# Nanobody mutations against a YCII-related protein

The target is a YCII-related domain-containing protein from Actinomycetes, possibly just one domain of it. The binding site spans helices, strands and a loop, mixing hydrophobic and charged side chains.

Target sequence: MKYLVMVQGTQADYASQRGDATAQPPLWTEEEIQAMFAHMGAINDDLSESGELVDMNGLLEPAKARLVSRGADGEVVITDGPYGETKEVMAGYWVVDCASLDRVTEIAARVTACPVPKGAPEYPVVIRPIGDGGGDV

Starting nanobody: QVQLQESGGGLVQPGGSLRLSCIASGRTDGIDILGWFRQVPGKERTFVSGIYTDDDDTYYVNSVKGRFTISRDRAKNTVYLQMNSLKPEDTAVYYCAAADYSKWKIYWGQGTQVTVSS

Folding the sequences together gives this model.
């Protein structure tokens, strides 16, 4: 059965990880960034080896996002970089094919163990089952 | 595997200019961001500038804004850092970096020394 496993983050988190002009403490060191990426990479490698990994991506910062909607008169409305600095959005995801929700919960628990700097914001990892047409045709 | 090779470092007087180059080779089709970091001896490597590979949008640490310009030549798989109005505090080893967000990986070059002194 397939599940979506999501990590959350904010524009402020991305800025703090890079140390760019808008960054706020705690700033991430290169070693802390490498530790986070190594942790995530190890999860990806294990899931690939077990055959449970369907897809995964880290996402670029929310400032690169575009909203597309319709206005009151039916015109297409485009908004670039629509999120405030502290709005929690999906920062990355896995799609896994696992035997049970308990197994996906183990994967998500490992994701939550990702090393972060002291004082960094933490968000729950979200598991959503994927509708995969579980009734046979 | 991505390999990065920097060049263009050297000794320059305050107020001078240098252009750093970084040639990317190997499997570069998954790279989302190319950038530059710098490291002063005894300190951690810190961000300088980045460029998105899809639209060439750029971003900078505040201390170099208006003085440094990142750019790239897609045909040569090369990213540049034009450094103008150099100050002694810009003295560091400059590292090229390539980020693949789909894999949560960063690739690093070997670094090139920039020294700004009178």
């Amino acid at each position: 059965m397939k599940y979506l496993v999501m990590v959350q983050g904010t524009q402020a988190d991305y800025a703090s990880q890079r140390g760019d002009a808008t960054a706020q403490p705690p700033l991430w060191t290169e070693e802390e960034i490498q530790a986070m990426f190594a942790h995530m990479g190890a999860i990806n490698d294990d899931l690939s080896e077990s055959g449970e990994l369907v897809d995964m991506n880290g996402l670029l910062e929310p400032a690169k996002a575009r909203l597309v909607s319709r206005g009151a008169d039916g015109e297409v409305v485009i908004t670039d970089g629509p999120y405030g600095e502290t709005k929690e959005v999906m920062a990355g995801y896995w799609v896994v094919d696992c035997a049970s929700l308990d197994r996906v919960t183990e994967i998500a628990a490992r994701v939550t163990a990702c090393p972060v700097p002291k004082g960094a914001p933490e968000y729950p990892v979200v598991i959503r089952p994927i509708g995969d047409g579980g009734g046979d045709v | 595997q991505v390999q990065l090779q920097e060049s263009g470092g050297g000794l320059v007087q305050p107020g001078g200019s240098l252009r750093l180059s970084c040639i990317a080779s190997g499997r570069t089709d998954g790279i989302d961001i190319l950038g530059w970091f710098r490291q002063v001896p005894g300190k951690e490597r810190t961000f300088v500038s980045g460029i998105y590979t899809d639209d060439d949008d750029t971003y900078y640490v505040n201390s170099v804004k208006g003085r440094f310009t990142i750019s790239r030549d897609r045909a040569k798989n090369t990213v540049y850092l034009q450094m103008n109005s150099l100050k002694p505090e810009d003295t560091a080893v400059y590292y090229c970096a390539a980020a693949d967000y789909s894999k949560w990986k960063i690739y690093w070059g070997q670094g090139t020394q920039v020294t700004v002194s009178s």

Numbering runs sequentially along each chain, without an antibody scheme. The structures here are modeled, so every binding effect drawn from them is a prediction rather than a measurement.

At the start, the binder's CDR3 lies against target F37, M40 and the strands, its CDR2 reaches R18, E61 and K64, and its framework meets the region around E30. Each trial is compared with the working design, the best so far. Mutations always refer to the binder.

## Trial 1: D32S

Q: What does D32S do in CDR1?

A: It is expected to hurt binding. Binder D32 rests against target L60, whereas the serine variant has no reliably modeled pose, so the contacts cannot show why it fares worse. The starting nanobody remains the working design.

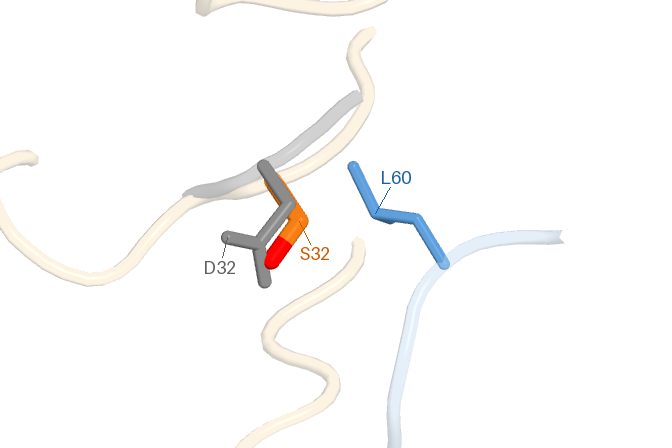
D32S is shown near target L60, with the old side chain gray, the new one orange and target residues blue. Here and below, any dashes link polar atoms that lie close in one sampled model; the discussion ignores those that don't recur across predictions.

## Trial 2: A99R and I106S

Q: What happens when A99R and I106S enter CDR3 together?

A: The pair is expected to help greatly, and both mutations join the working design. Binder A99 has no consistent contact, but the long, positive arginine forms a salt bridge with target E30 and lies against target F37. Serine at 106 largely gives up isoleucine's contact with that ring. In the framework, binder F37 replaces R45 in packing against E30. The salt bridge is a plausible contributor, though neither mutation is tested alone.

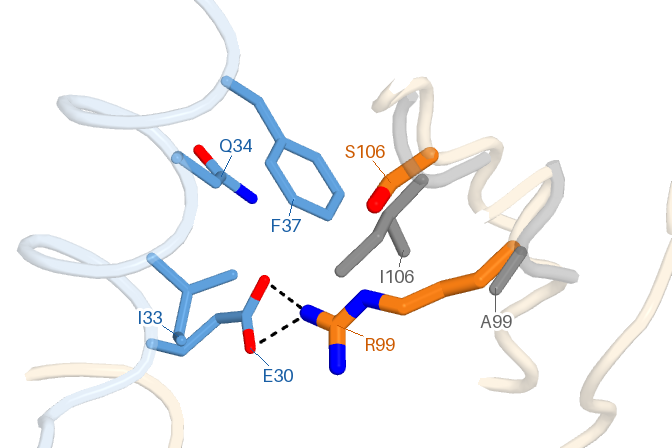
A99R and I106S are shown with target E30, I33, Q34 and F37.

## Trial 3: W104F and K105R

Q: How does CDR3 respond to W104F with K105R?

A: Predicted binding suffers, and the pair is expected to hurt badly. Binder W104 covers target F37, M40, M56, N57, G58 and W94, while the smaller phenylalanine keeps only the first three. Position 105 goes from grazing target F37 to forming a salt bridge with target D45. The pose shifts, and binder Y52 loses its hydrogen bond to target E61. Reduced packing may outweigh the new charge pair, but the two effects are entangled. Both mutations are dropped.

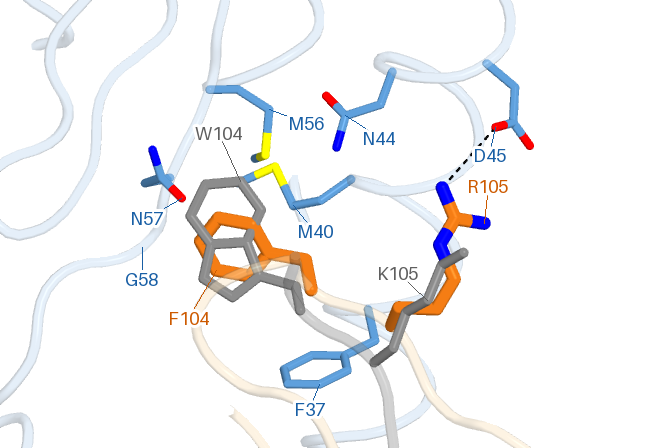
W104F and K105R are shown with target F37, M40, D45 and M56 among their neighbors.

## Trial 4: S102K

Q: What follows from S102K in CDR3?

A: Lysine here is expected to hurt, so serine stays. Both residues touch target N57, but only S102 makes a backbone-to-backbone hydrogen bond with target G58. That bond does not use the side chain, which suggests that lysine disturbs how the loop sits in this design.

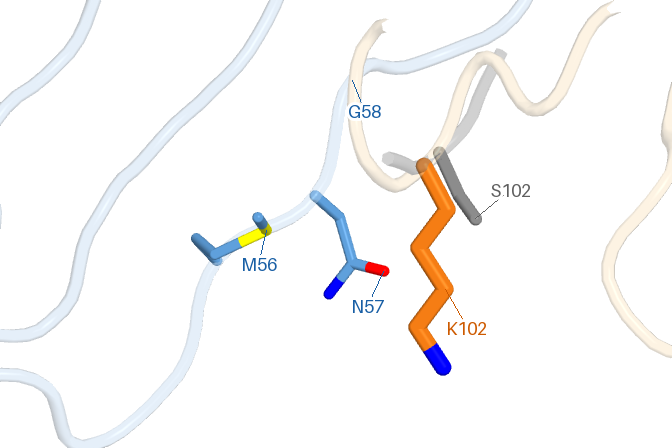
S102K is shown beside target M56, N57 and G58.

## Trial 5: Y59N and K105V

Q: What comes of combining Y59N in CDR2 with K105V in CDR3?

A: Binding is expected to stay about the same, and neither is kept. Binder Y59 lies against target R18 and D20, while the shorter asparagine only brushes R18. Valine, like lysine at 105, hardly reaches target F37. Elsewhere, binder F47 gains contacts with target E30 and E31, and binder D32 and E44 lose theirs with target L60 and T29. These gains and losses may cancel.

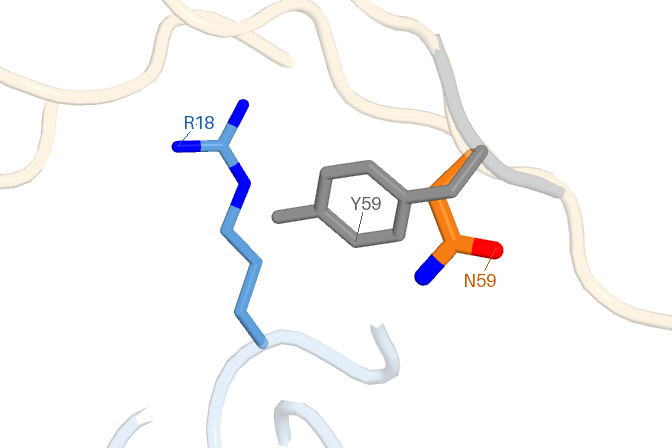
Y59N is shown near target R18, with the old binder laid onto the new pose.

## Trial 6: Y59K

Q: What does Y59K do in CDR2?

A: This mutation is expected to help, and the working design takes it on. In place of tyrosine's packing on target R18 and D20, lysine donates a hydrogen bond to the R18 backbone and forms a salt bridge with target E30. The pose shifts: binder F47 meets target E30 and E31, binder D32 leaves target L60, and binder E44 moves away from the like-charged target E31. Those rearrangements also accompany the neutral trial 5, so lysine's own bonds are the likelier source of the gain.

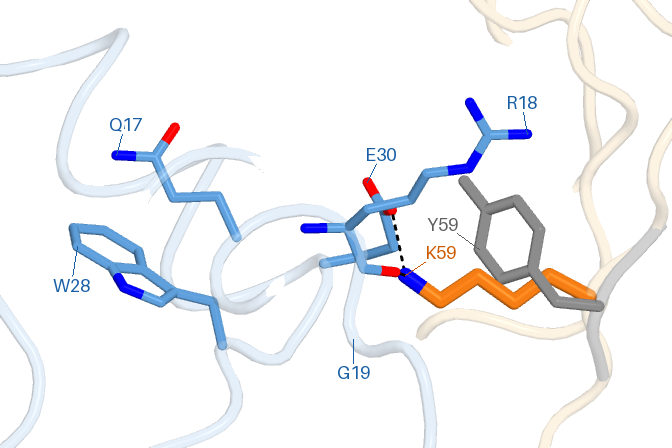
Y59K is shown with target Q17, R18, G19, W28 and E30, with the old binder laid onto the new pose.

## Trial 7: S102K

Q: How does S102K fare with K59 in place?

A: Little change in binding is expected, and serine is retained. This time both residues make the backbone hydrogen bond to target G58, which supports the idea that losing it is the problem in trial 4. Neighboring binder Y101 trades contacts with target Q17 and F37 for one with L60.

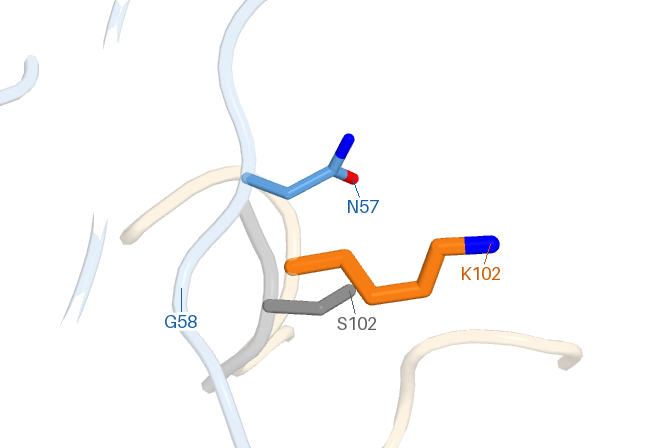
S102K is shown beside target N57 and G58.

## Trial 8: K105M

Q: What is the effect of K105M in CDR3?

A: It is expected to hurt severely and is discarded. Binder K105 scarcely meets target F37, whereas methionine settles against target M56, N57, G92, Y93 and W94 in a different pose. Binder W104 normally uses much of that surface, so the flexible, hydrophobic methionine may compete for it. More contact at one residue need not improve the whole interface.

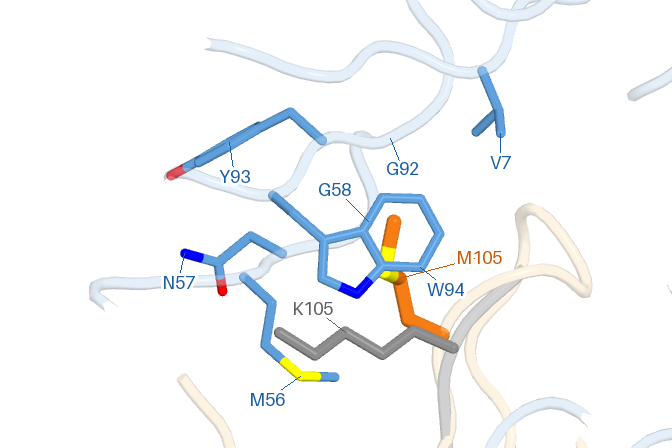
K105M is shown with target M56, N57, G92, Y93 and W94, with the old binder laid onto the new pose.

## Trial 9: D100Q

Q: What about D100Q in CDR3?

A: The expected effect on binding is neutral, so D100 stays. Aspartate and glutamine both make only glancing contact with target F37, which probably explains why removing the charge matters little.

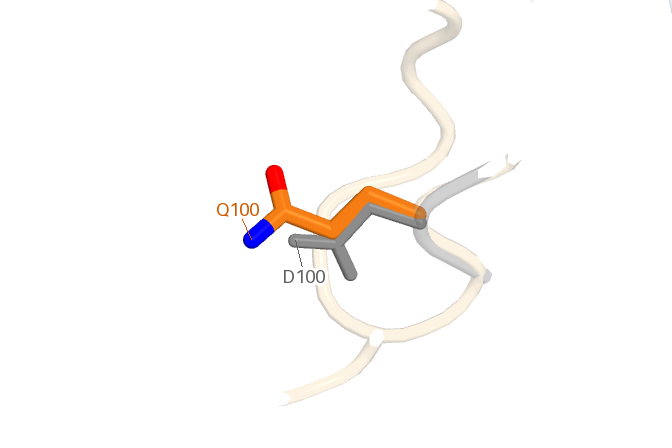
D100Q is shown, with no target residue close enough to be drawn.

## Trial 10: K103D

Q: What happens when K103D reverses a charge in CDR3?

A: The reversal is expected to hurt and is not kept. Binder K103 hydrogen-bonds to target N57 and the backbone of M56. Aspartate, shorter and unable to donate hydrogen bonds from its side chain, loses both and makes a backbone hydrogen bond to target N44. The backbone bond with target G58 also passes from binder S102 to Y101. Binder D54 gains a salt bridge with target R18, apparently too little to compensate.

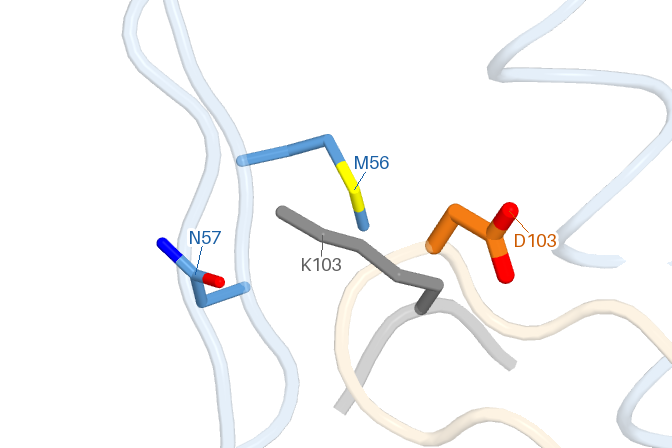
K103D is shown beside target M56 and N57.

## Trial 11: D54N

Q: How does D54N affect CDR2?

A: No real difference in binding is expected, and aspartate remains. Binder D54 forms a salt bridge with target K64 but also sits near the negative target E61. Neutral asparagine only skims K64. Removing an attraction and a repulsion together may leave the balance unchanged.

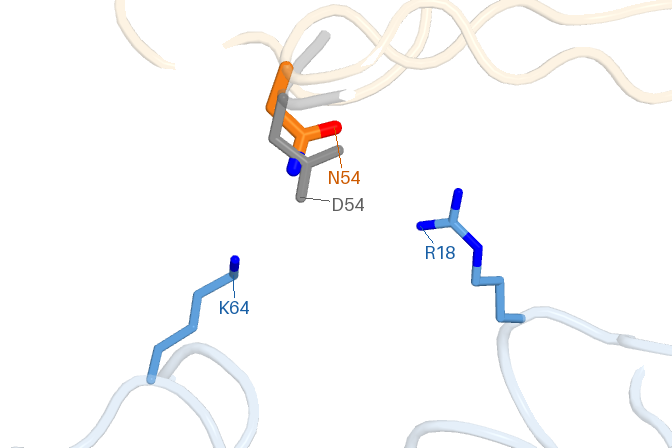
D54N is shown with target R18 and K64.

## Trial 12: Y101M

Q: What does Y101M do in CDR3?

A: Binding is expected to hold roughly steady, and the working design is unchanged. Binder Y101 packs against target Y14 and F37 and hydrogen-bonds to Q17, while methionine keeps only the F37 contact. Binder W104 loses touch with target N57, and binder D54 gains a salt bridge with target R18. Either that bridge offsets the losses or tyrosine's extra contacts contribute little.

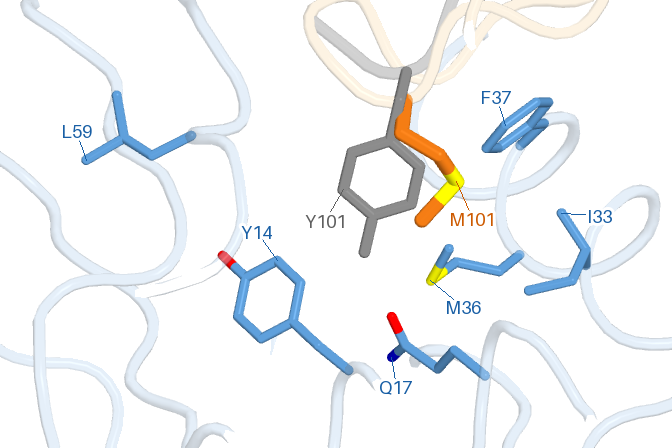
Y101M is shown with target Y14, Q17 and F37 among its neighbors.

## Trial 13: S102R

Q: What is the result of S102R in CDR3?

A: Arginine is expected to make little difference and is not adopted. Like serine, it keeps the backbone hydrogen bond to target G58. As in trial 7, a long side chain seems acceptable while that bond survives.

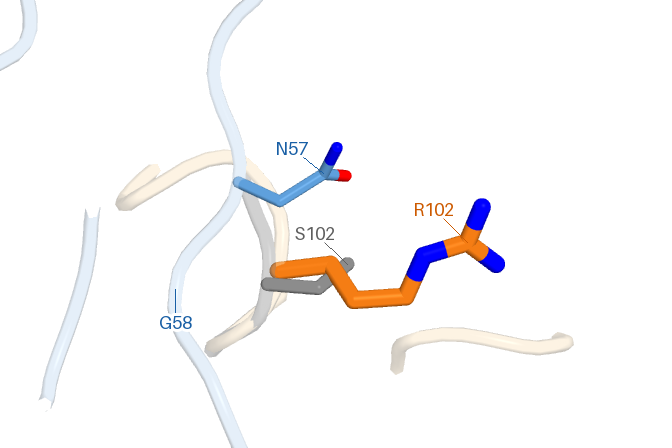
S102R is shown beside target N57 and G58.

## Trial 14: D54P

Q: How does CDR2 respond to D54P?

A: Proline is expected to hurt substantially, so D54 stays. The salt bridge with target K64 disappears with no lasting contact in its place, and binder D55 and D57 lose their salt bridges to target R18. Since asparagine gives up the K64 bridge at little cost, the likelier cause is that proline's constrained backbone reshapes the loop and displaces its neighbors.

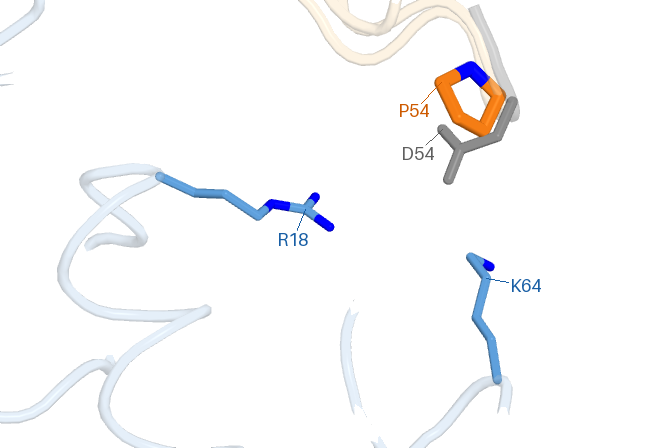
D54P is shown with target R18 and K64.

## Trial 15: Y101W

Q: What follows from Y101W in CDR3?

A: Tryptophan is expected to help and enters the working design. It keeps tyrosine's packing on target Y14 and F37, adds I33 and M36, and exchanges the Q17 hydrogen bond for one to the backbone of target L59. Binder W104 loses contact with target N57. The larger ring probably fills this hydrophobic space better than tyrosine or methionine while still offering a hydrogen-bond donor.

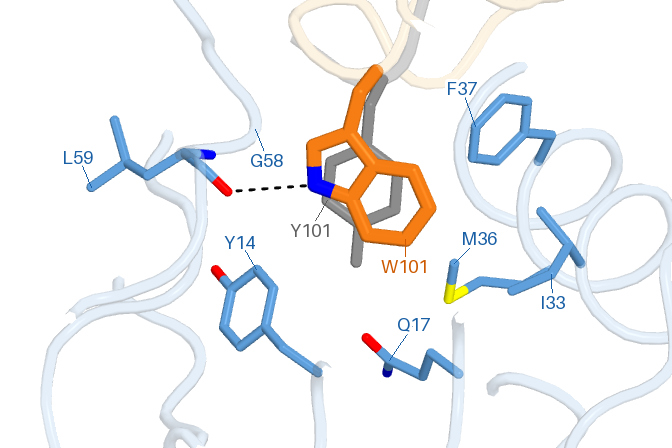
Y101W is shown with target Y14, Q17, I33, M36, F37 and L59.

## Trial 16: W104F

Q: What does W104F do on its own?

A: It is expected to hurt, and tryptophan stays. Phenylalanine retains target F37, M40, M56 and G58 but no longer reaches V7, G92 or W94 on the strands. Binder W101 gains a contact with target G58, yet the smaller ring at 104 appears to leave the pocket underfilled. This suggests W104F accounts for some of the loss in trial 3.

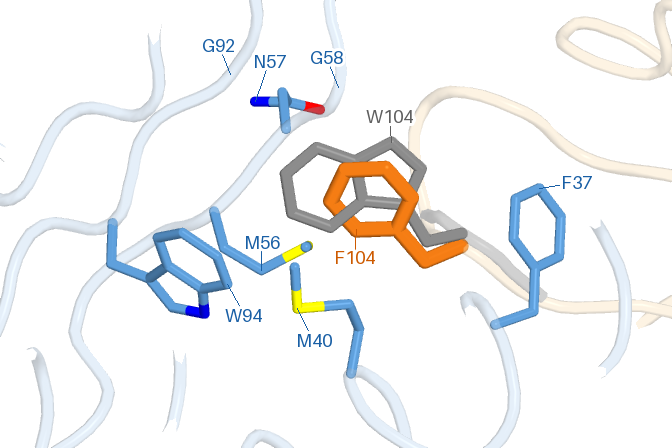
W104F is shown with target F37, M40, M56, G58, G92 and W94.

## What this target wants from a binder

The best design carries Y59K, A99R, Y101W and I106S. It is predicted to bind far better than the starting nanobody, with a confidently modeled interface.

Final sequence: QVQLQESGGGLVQPGGSLRLSCIASGRTDGIDILGWFRQVPGKERTFVSGIYTDDDDTKYVNSVKGRFTISRDRAKNTVYLQMNSLKPEDTAVYYCAARDWSKWKSYWGQGTQVTVSS

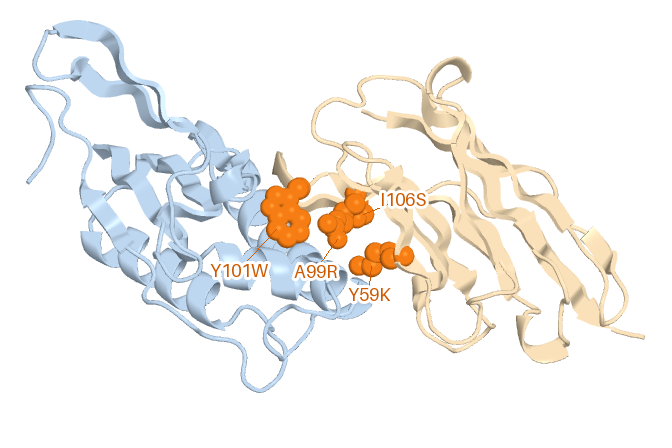
The final complex is shown with the target pale blue, the binder pale orange and side chains that differ from the start as orange spheres.

The predictions favor two large aromatic side chains in CDR3. Binder W104 fills the space between target F37, M40 and the strands, while W101 covers target Y14, I33, M36 and F37. Between them, position 102 accepts several side chains provided its backbone bond to target G58 holds, and lysine is preferred to aspartate at 103.

Around this core, the models favor complementary charges. Binder K59 and R99 pair with target E30, and binder D55 and D57 with target R18. Binder S106 hydrogen-bonds to target Q34, though its benefit, like that of R99, is seen only with the two together. Framework residues F37, F47 and W108 add packing along target E30 and Q34.

Positions 54 and 100 tolerate the neutral amides tried. The predictions argue against proline at 54, a smaller ring at 104, aspartate at 103, methionine at 105 and, in the starting design, serine at 32.